The target was the chaperone NapD from Gammaproteobacteria.

Target sequence: MSEELHIASMILHVLPAHLPNLTAWAEGQSDLEIRASSPEGKVVVVIEKPHQQDILSVIDDAEQQPGVLSCTLVYHEVMSPAEGDQELLHLAPGA

Starting nanobody, numbered sequentially along the chain: QVQLVETGGGLVQAGGSLRLSCVASGGTSSILVVGWFRQAPGKERDFVAGISRRTGRTYYQDSVKGRFTISRDNAKNTVYLQMNSLKPEDTAVYYCKAIVLDLERGAGLEPVWGRGTLVTVSS

Structure prediction before any mutation:
């Protein structure tokens, strides 16, 4: 079975007092990386997952973390070993 | 801006080997994933292999698994594709692709393509 590679970037807005808890949660996720954060609570996360459902699950989990006000998927790319450019073109960014 | 250059293509006999290189320049710390794609004449561009820059996890199309190996040297900003046991069906232009994070433009992801390198496998 061929694996897919889904790459996504997301922006979280979190209450500043909860930034340490969010950071610890993100660092406990081996396929997530915080790429930027601000003291006002804007956090950029990139993720790599084998399936699209995994991206959606990360959004749900992030939104349930204490102090998280929102988790917005910014961009999503897919590299599909079996479906090639067709899958990638279908999922190319809309804006 | 990230730029990719492929090298290592050429003519090889069936059963032979080639190693392709994809050298990245310009803002390379923003690269998340690098992949190889190929396009035979008259066909769509197909995924071949990919590698995460951070984790080193690799991904392969089924038809190349066991014959091709993708690897990276982050210090040289280079991703390699070692192609063994080549078949005439592997004949194609091979393209390197990177997914790049743009923090200055709202954390968007930008695909960047190289110009390609031709691999011809003769019977």
């Amino acid at each position: 079975m061929s694996e897919e590679l889904h790459i996504a970037s997301m922006i979280l807005h979190v209450l500043p007092a909860h930034l340490p808890n969010l950071t610890a949660w993100a660092e406990g996720q081996s396929d997530l990386e915080i790429r930027a954060s601000s003291p006002e609570g804007k956090v950029v996360v990139v993720i790599e997952k084998p399936h699209q459902q995994d991206i959606l699950s990360v959004i749900d989990d992030a939104e349930q973390q204490p102090g998280v006000l929102s988790c917005t998927l910014v961009y999503h790319e897919v590299m599909s070993p079996a479906e090639g450019d067709q899958e990638l073109l279908h999922l190319a960014p809309g804006a | 801006q990230v730029q990719l250059v492929e090298t290592g293509g050429g003519l090889v006999q069936a059963g032979g080997s080639l190693r392709l290189s994809c050298v990245a320049s310009g803002g390379t710390s923003s690269i998340l994933v690098v992949g190889w794609f190929r396009q035979a004449p008259g066909k769509e561009r197909d995924f071949v292999a990919g590698i995460s820059r951070r984790t080193g996890r690799t991904y392969y199309q089924d038809s190349v698994k066991g014959r091709f190996t993708i690897s990276r040297d982050n210090a040289k900003n280079t991703v390699y594709l070692q192609m063994n046991s080549l078949k005439p069906e592997d004949t194609a232009v091979y393209y390197c692709k990177a997914i790049v994070l743009d923090l200055e433009r709202g954390a968007g992801l930008e695909p960047v393509w190289g110009r390609g390198t031709l691999v011809t496998v003769s019977s």

All structures and effects described here were predicted by a structural model and, though plausible, remain unverified by experiment.

## Step 1: position 29

Looking at S to D at position 29, the predicted binding verdict was favorable. This CDR1 residue made a backbone hydrogen bond to target R35 both before and after, while binder Y59 gained packing on target E3. A negative charge may have suited the nearby arginine, but no salt bridge appeared to confirm that. This design became the parent, the best so far and the basis for the next change.

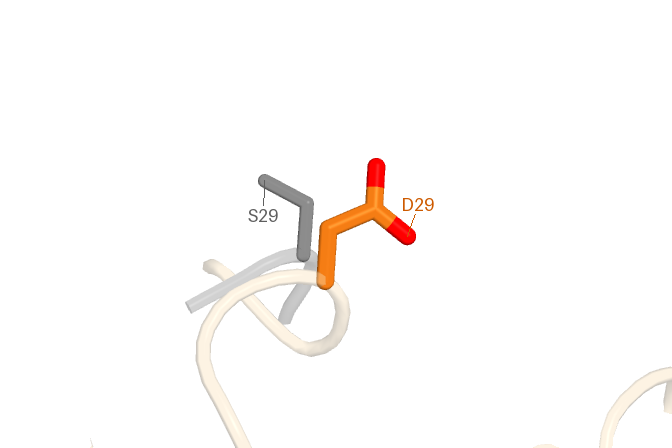
S to D at position 29, with the old side chain gray and the new one orange; target residues, blue in close-ups, are too distant to appear. In every panel, a dashed line is a polar contact in that particular model; the text follows the consensus of the predictions, so the two can differ.

## Step 2: positions 54 and 107

With R to Y at position 54 and A to I at position 107, engagement was predicted to be greatly impaired. In the parent, CDR2 residue R54 formed a salt bridge with target E33 and hydrogen-bonded to the target's S30 backbone. CDR3 residue A107 made a backbone hydrogen bond to target S9 and rested on target V44. The variant could not be docked reliably, and neither change could be blamed alone.

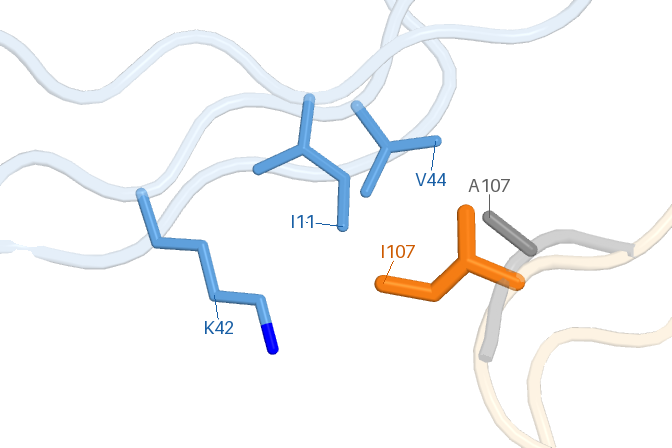
A to I at position 107, with target I11, K42 and V44.

## Step 3: position 107

A to E at position 107 was flagged in the prediction as probably looser than the parent. No dependable binding arrangement emerged. The alanine had lain against the hydrophobic target V44, where a longer, charged side chain may have been hard to accommodate.

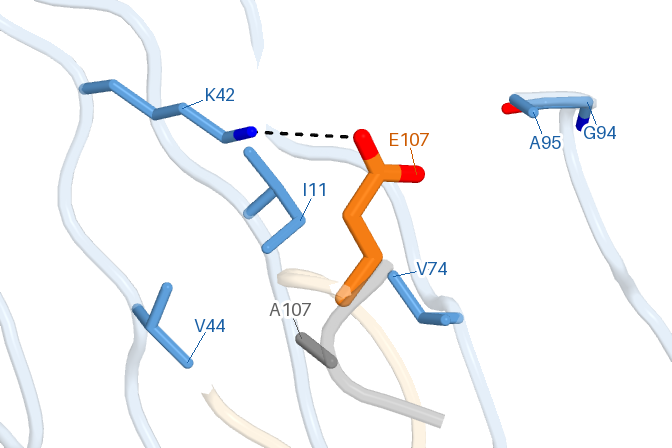
A to E at position 107, with target I11, K42, V44 and V74.

## Step 4: positions 32 and 107

For L to F at position 32 with A to L at position 107, the computed verdict was unfavorable. Binder L32, in CDR1, had packed on target I7 and V46. Both changes added bulk at existing hydrophobic contacts, so crowding was a possible cause, but the model found no convincing placement to inspect.

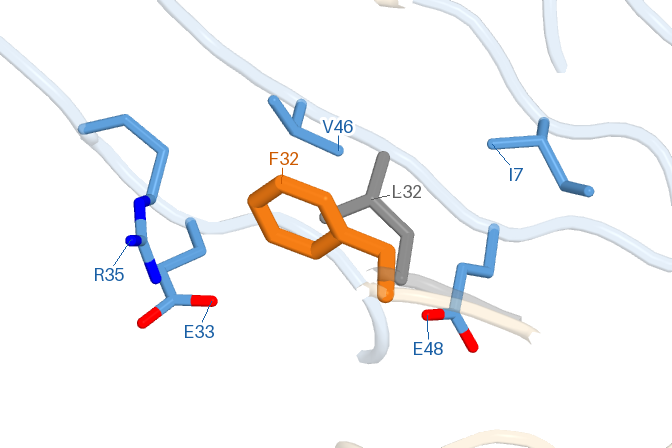
L to F at position 32, with target I7, E33, R35, V46 and E48.

## Step 5: position 101

When the binder took on L to D at position 101, its modelled engagement was impaired. The CDR3 leucine had packed on target R35 and V46, and the aspartate exchanged this for a salt bridge with R35. Binder D62 also lost its hold on target M1, and binder K97 its packing on target M79. The charge pair apparently did not repay the lost nonpolar contact.

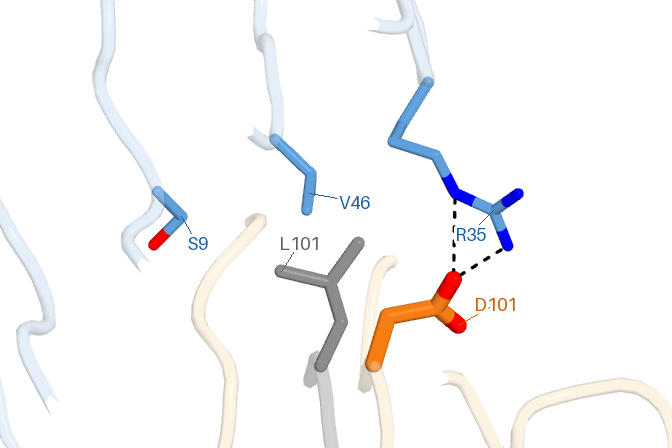
L to D at position 101, with target S9, R35 and V46.

## Step 6: positions 32 and 108

L to K at position 32 with G to Y at position 108 was predicted to bind more loosely than the parent. The lysine put a charge where leucine had met target I7 and V46, and the tyrosine replaced a CDR3 glycine that only grazed target V74 and Y75. Either could have been responsible, and the predicted complex was too uncertain to tell.

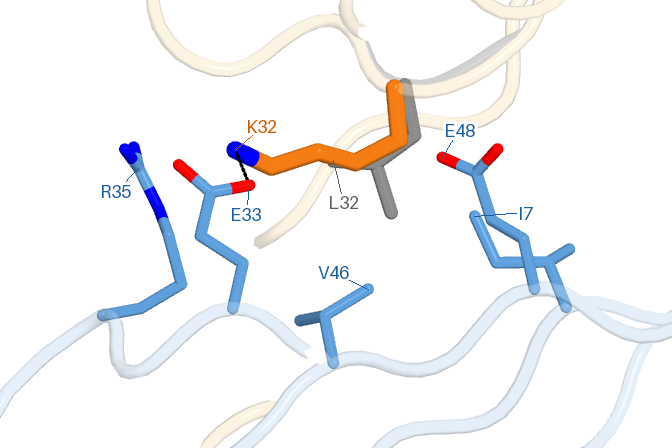
L to K at position 32, with target I7, E33, R35, V46 and E48.

## Step 7: positions 29 and 57

Looking at D to T at position 29 and R to M at position 57, the predicted verdict was unfavorable. Threonine kept the backbone bond to target R35. In CDR2, R57 had only brushed target D31, and methionine found no steady partner. The losses lay elsewhere: binder L32 left target I7, binder Y59 left target E3, and binder D62 lost its hydrogen bond to the target's M1 backbone. The contacts did not identify the cause.

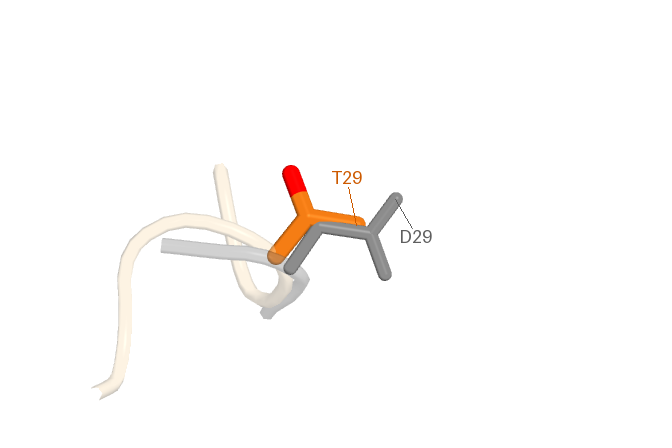
D to T at position 29, with no target residue near enough to be drawn.

## Step 8: position 107

With A to W at position 107, engagement was expected to be impaired. Once again the model could not place the binder with confidence. Like the glutamate result, this suggested limited room where the alanine met target S9 and V44.

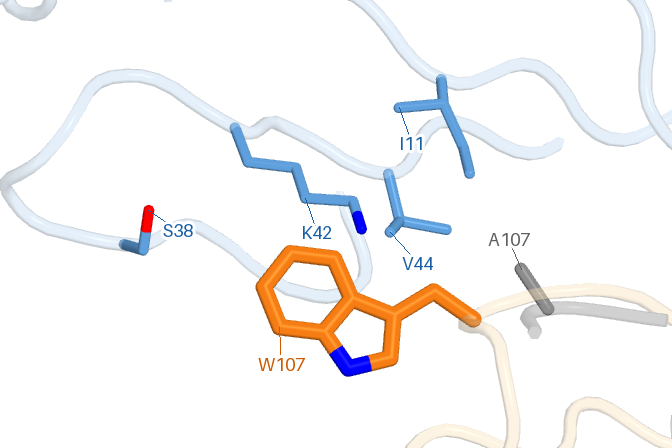
A to W at position 107, with target I11, S38, K42 and V44.

## Step 9: positions 54 and 59

R to I at position 54 with Y to L at position 59 was flagged in the prediction as probably much tighter than the parent. Binder I54 gave up the arginine's salt bridge and hydrogen bond but packed across target D31, E33, V46, I47 and E48. Binder L59, also in CDR2, kept the tyrosine's contacts with target E3 and L5 and added E4 and P81.

The binder shifted on the target. Its S52 now packed on target E48, and its T55 packed on target D31 and hydrogen-bonded to E48, while binder V33 left target L5 and binder D62 left target M1. The shorter aliphatic side chains plausibly let CDR2 settle closer, though the credit could not be divided. This design became the parent.

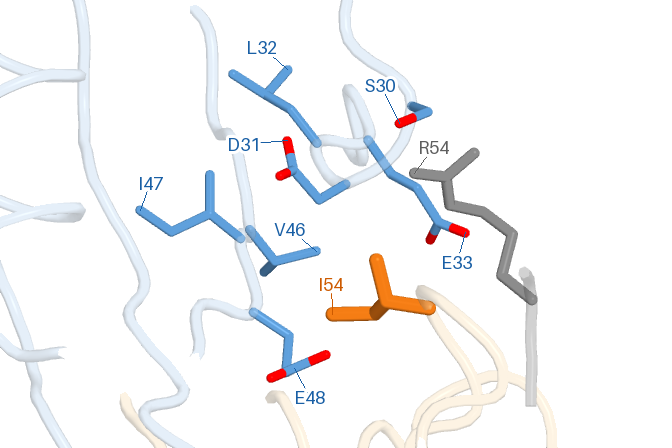
R to I at position 54, with target S30, D31, E33, V46, I47 and E48.

## Step 10: positions 53 and 108

For R to F at position 53 with G to R at position 108, the computed verdict was favorable. In CDR2, R53 had formed a salt bridge with target E33 but sat near the like charge of target R35. Phenylalanine removed both interactions and hardly reached E33. Binder R108 packed on and hydrogen-bonded to target Y75, which glycine had only skimmed. Relieved repulsion, the new contact or both may have helped, and the pair was carried into the new parent.

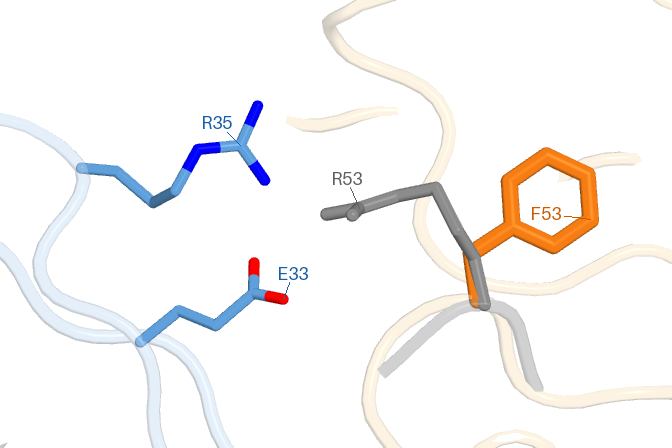
R to F at position 53, with target E33 and R35.

## Step 11: positions 106 and 107

When the binder took on G to Y at position 106 and A to L at position 107, predicted engagement was impaired. The CDR3 tyrosine stayed as marginal to target V74 and Y75 as the glycine. Leucine kept the backbone bond to target S9 and added packing on target I11, V44 and V74, but binder L103 lost target A36 and V44. One part of the loop may have gained contact by displacing another.

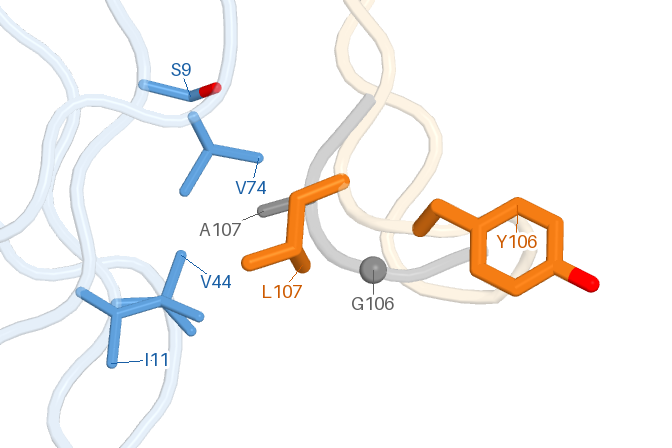
G to Y at position 106 and A to L at position 107, with target S9, I11, V44 and V74.

## Step 12: position 106

G to Q at position 106 was modelled as probably indistinguishable from the parent. Glutamine only brushed target I11, V74 and Y75, so the added side chain seemed to have little to grip. The change was not kept.

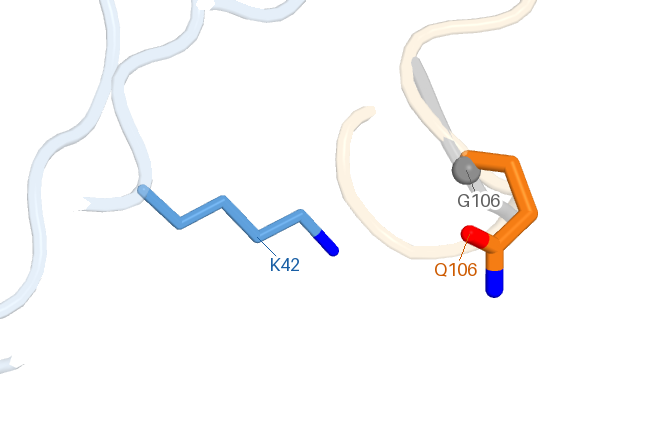
G to Q at position 106, with target K42.

## Step 13: position 29

Looking at D to N at position 29, the predicted verdict was neutral. The backbone bond to target R35 persisted, and removing the charge made little difference, which argued against charge as the explanation for step 1. The parent retained D29.

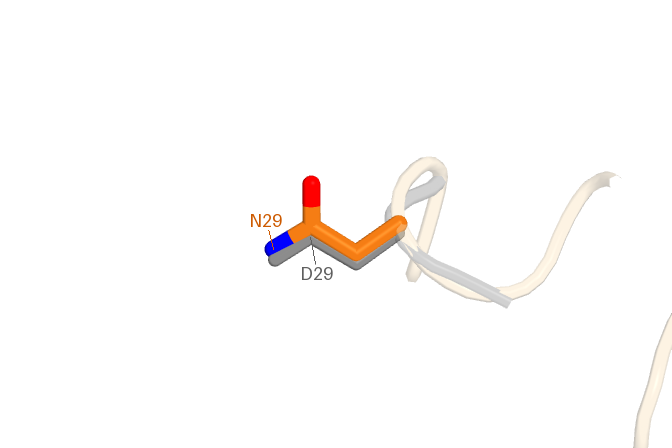
D to N at position 29, with no target residue close enough to show.

## Step 14: position 59

With L to F at position 59, modelled engagement was impaired. Phenylalanine held target E3 and L5 but lost E4 and P81, and binder R57 lost a hydrogen bond to the target's E4 backbone. Its contacts matched those of the earlier tyrosine, suggesting that a flat ring fitted here less well than leucine.

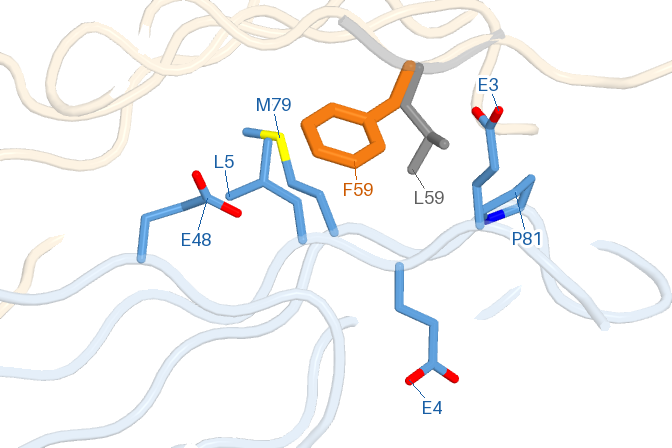
L to F at position 59, with target E3, E4, L5 and P81.

## Step 15: positions 54 and 59

I to R at position 54 with L to Y at position 59 was flagged in the prediction as probably far looser than the parent. This undid step 9, and the binder shifted again. Arginine regained its bond to the target's S30 backbone, but of the isoleucine's packing only target E33 remained. Tyrosine lost target E4 and P81. Binder V33 recovered target L5, while binder L32, S52 and T55 lost packing on target I7, E48 and D31, respectively. The reversal supported the value of the aliphatic pair.

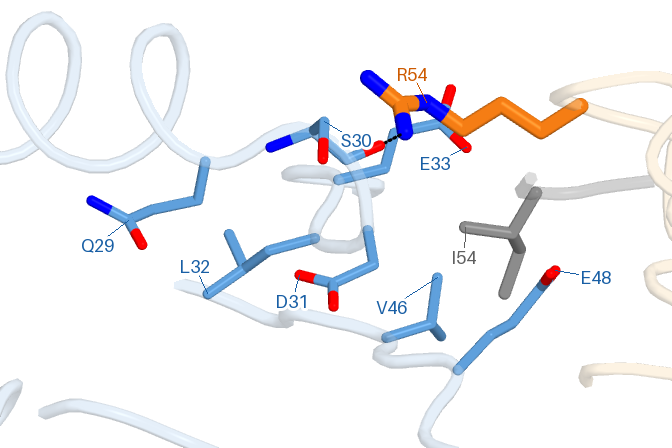
I to R at position 54, with target S30, D31, E33, V46 and E48.

## Step 16: positions 33 and 50

For V to Y at position 33 with G to F at position 50, the computed verdict was strongly unfavorable. In CDR1, valine had packed on target I7 and M79; tyrosine kept I7, reached L5 and E48, and hydrogen-bonded to E48. In CDR2, glycine had scarcely met target L5, whereas phenylalanine packed on target M79 and D85. However, binder framework residues F37 and F47 both lost M79, and binder L32 lost I7. The new rings probably disrupted a hydrophobic core that was already well filled.

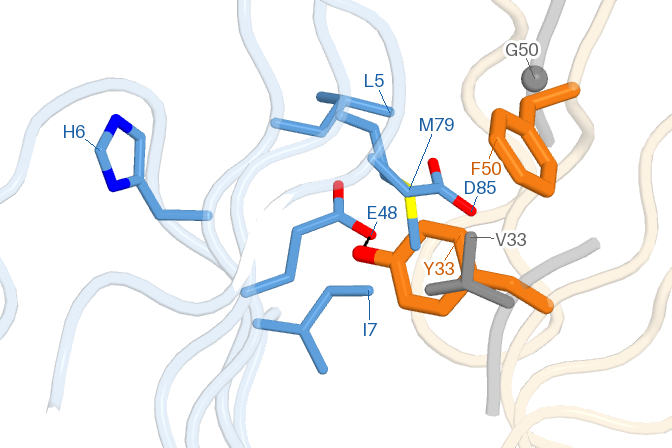
V to Y at position 33 and G to F at position 50, with target L5, I7, E48, M79 and D85.

## Step 17: positions 29 and 103

When the binder took on D to E at position 29 and L to I at position 103, predicted engagement was preserved. Glutamate kept the backbone bond to target R35. In CDR3, isoleucine retained target A36 and traded V44 for R35, an apparently even exchange. The parent was unchanged.

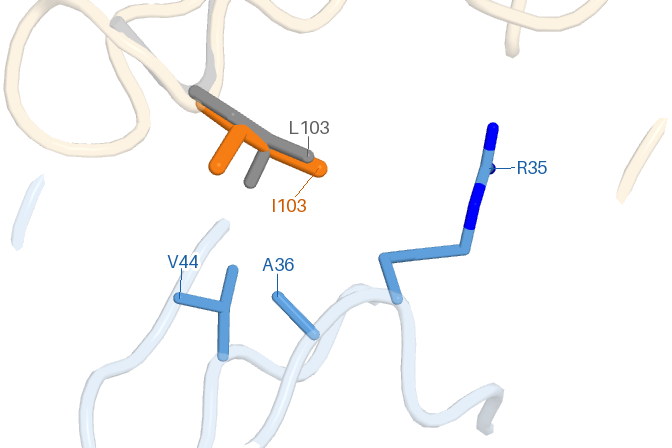
L to I at position 103, with target R35, A36 and V44.

## Step 18: positions 33 and 103

V to I at position 33 with L to V at position 103 was predicted to bind about as well as the parent. Binder I33 kept target I7 and M79, and binder I54 and I99 gained packing on I7. The shorter V103 lost target V44 and only grazed R35 and A36. Gains and losses may have cancelled, and neither change was kept.

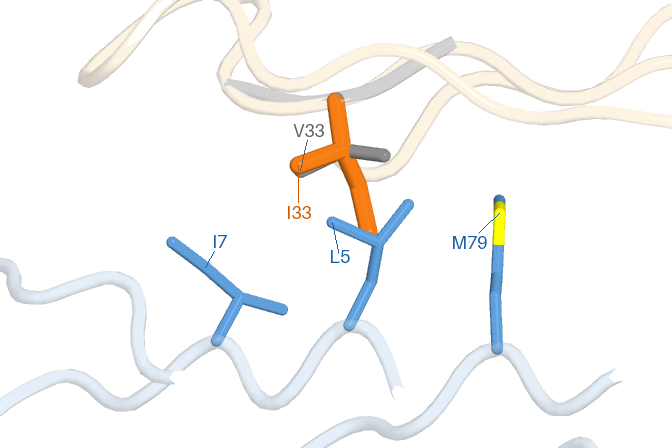
V to I at position 33, with target L5, I7 and M79.

## Step 19: positions 35 and 57

Looking at G to N at position 35 and R to M at position 57, the predicted verdict was strongly unfavorable. Unlike in step 7, binder R57 was by now heavily engaged, with salt bridges to target E3 and E48, hydrogen bonds to the target's E4 and K49 backbones, and packing on target P50. Methionine only brushed target L5 and E48.

In CDR1, N35 packed on target M79, which glycine had hardly touched, while binder F37 and F47 lost M79 and F47 also lost target S80. Binder I54 gained target I7. Both the lost polar network and crowding around M79 were plausible causes.

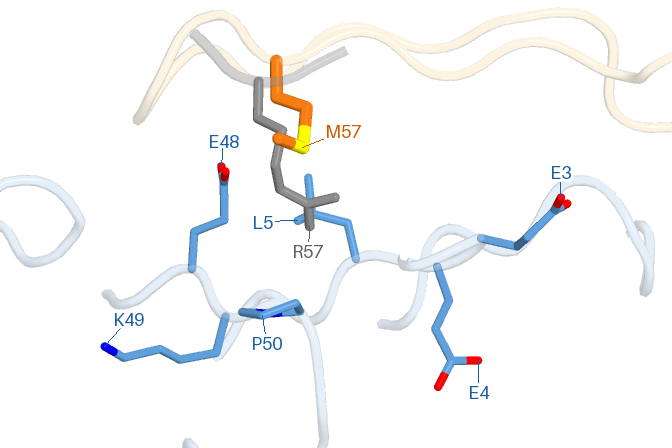
R to M at position 57, with target E3, E4, L5, E48, K49 and P50.

## The resulting design

The best design came from step 10 and was predicted to bind far better than the start, with a confidently modelled interface. It carried S to D at position 29, R to F at position 53, R to I at position 54, Y to L at position 59 and G to R at position 108.

Final sequence: QVQLVETGGGLVQAGGSLRLSCVASGGTDSILVVGWFRQAPGKERDFVAGISFITGRTLYQDSVKGRFTISRDNAKNTVYLQMNSLKPEDTAVYYCKAIVLDLERGARLEPVWGRGTLVTVSS

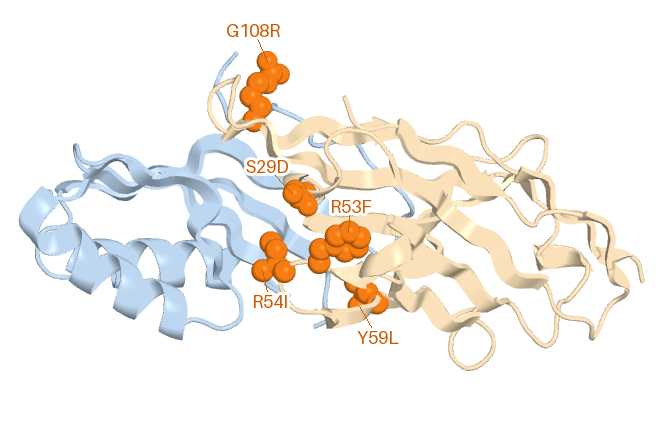
The whole final complex, with the target pale blue, the binder pale orange and the side chains that differ from the start as orange spheres.

## What the target wanted

The predictions favored hydrophobic cover for the target's strands. Binder V33, F37, F47 and I99 surrounded target M79, while binder L32, L101, L103 and L109 covered a surface including target I7, A36, V44, V46 and Y75. In CDR2 they favored aliphatic I54 and L59 together, with S52, T55 and R57 supplying polar partners for target E48. Binder F53 and R108 helped as a pair, and backbone bonds from binder positions 29 and 107 reached target R35 and S9.

The predictions argued against enlarging A107, placing a ring at position 59 or trading L101 for aspartate. Paired changes also cautioned against a bulky or charged residue at position 32, filling G35 or G50 beside target M79, and removing R57. Binder positions 29, 103 and 106 tolerated modest changes. New contacts were generally not favored when they came at the expense of existing hydrophobic packing.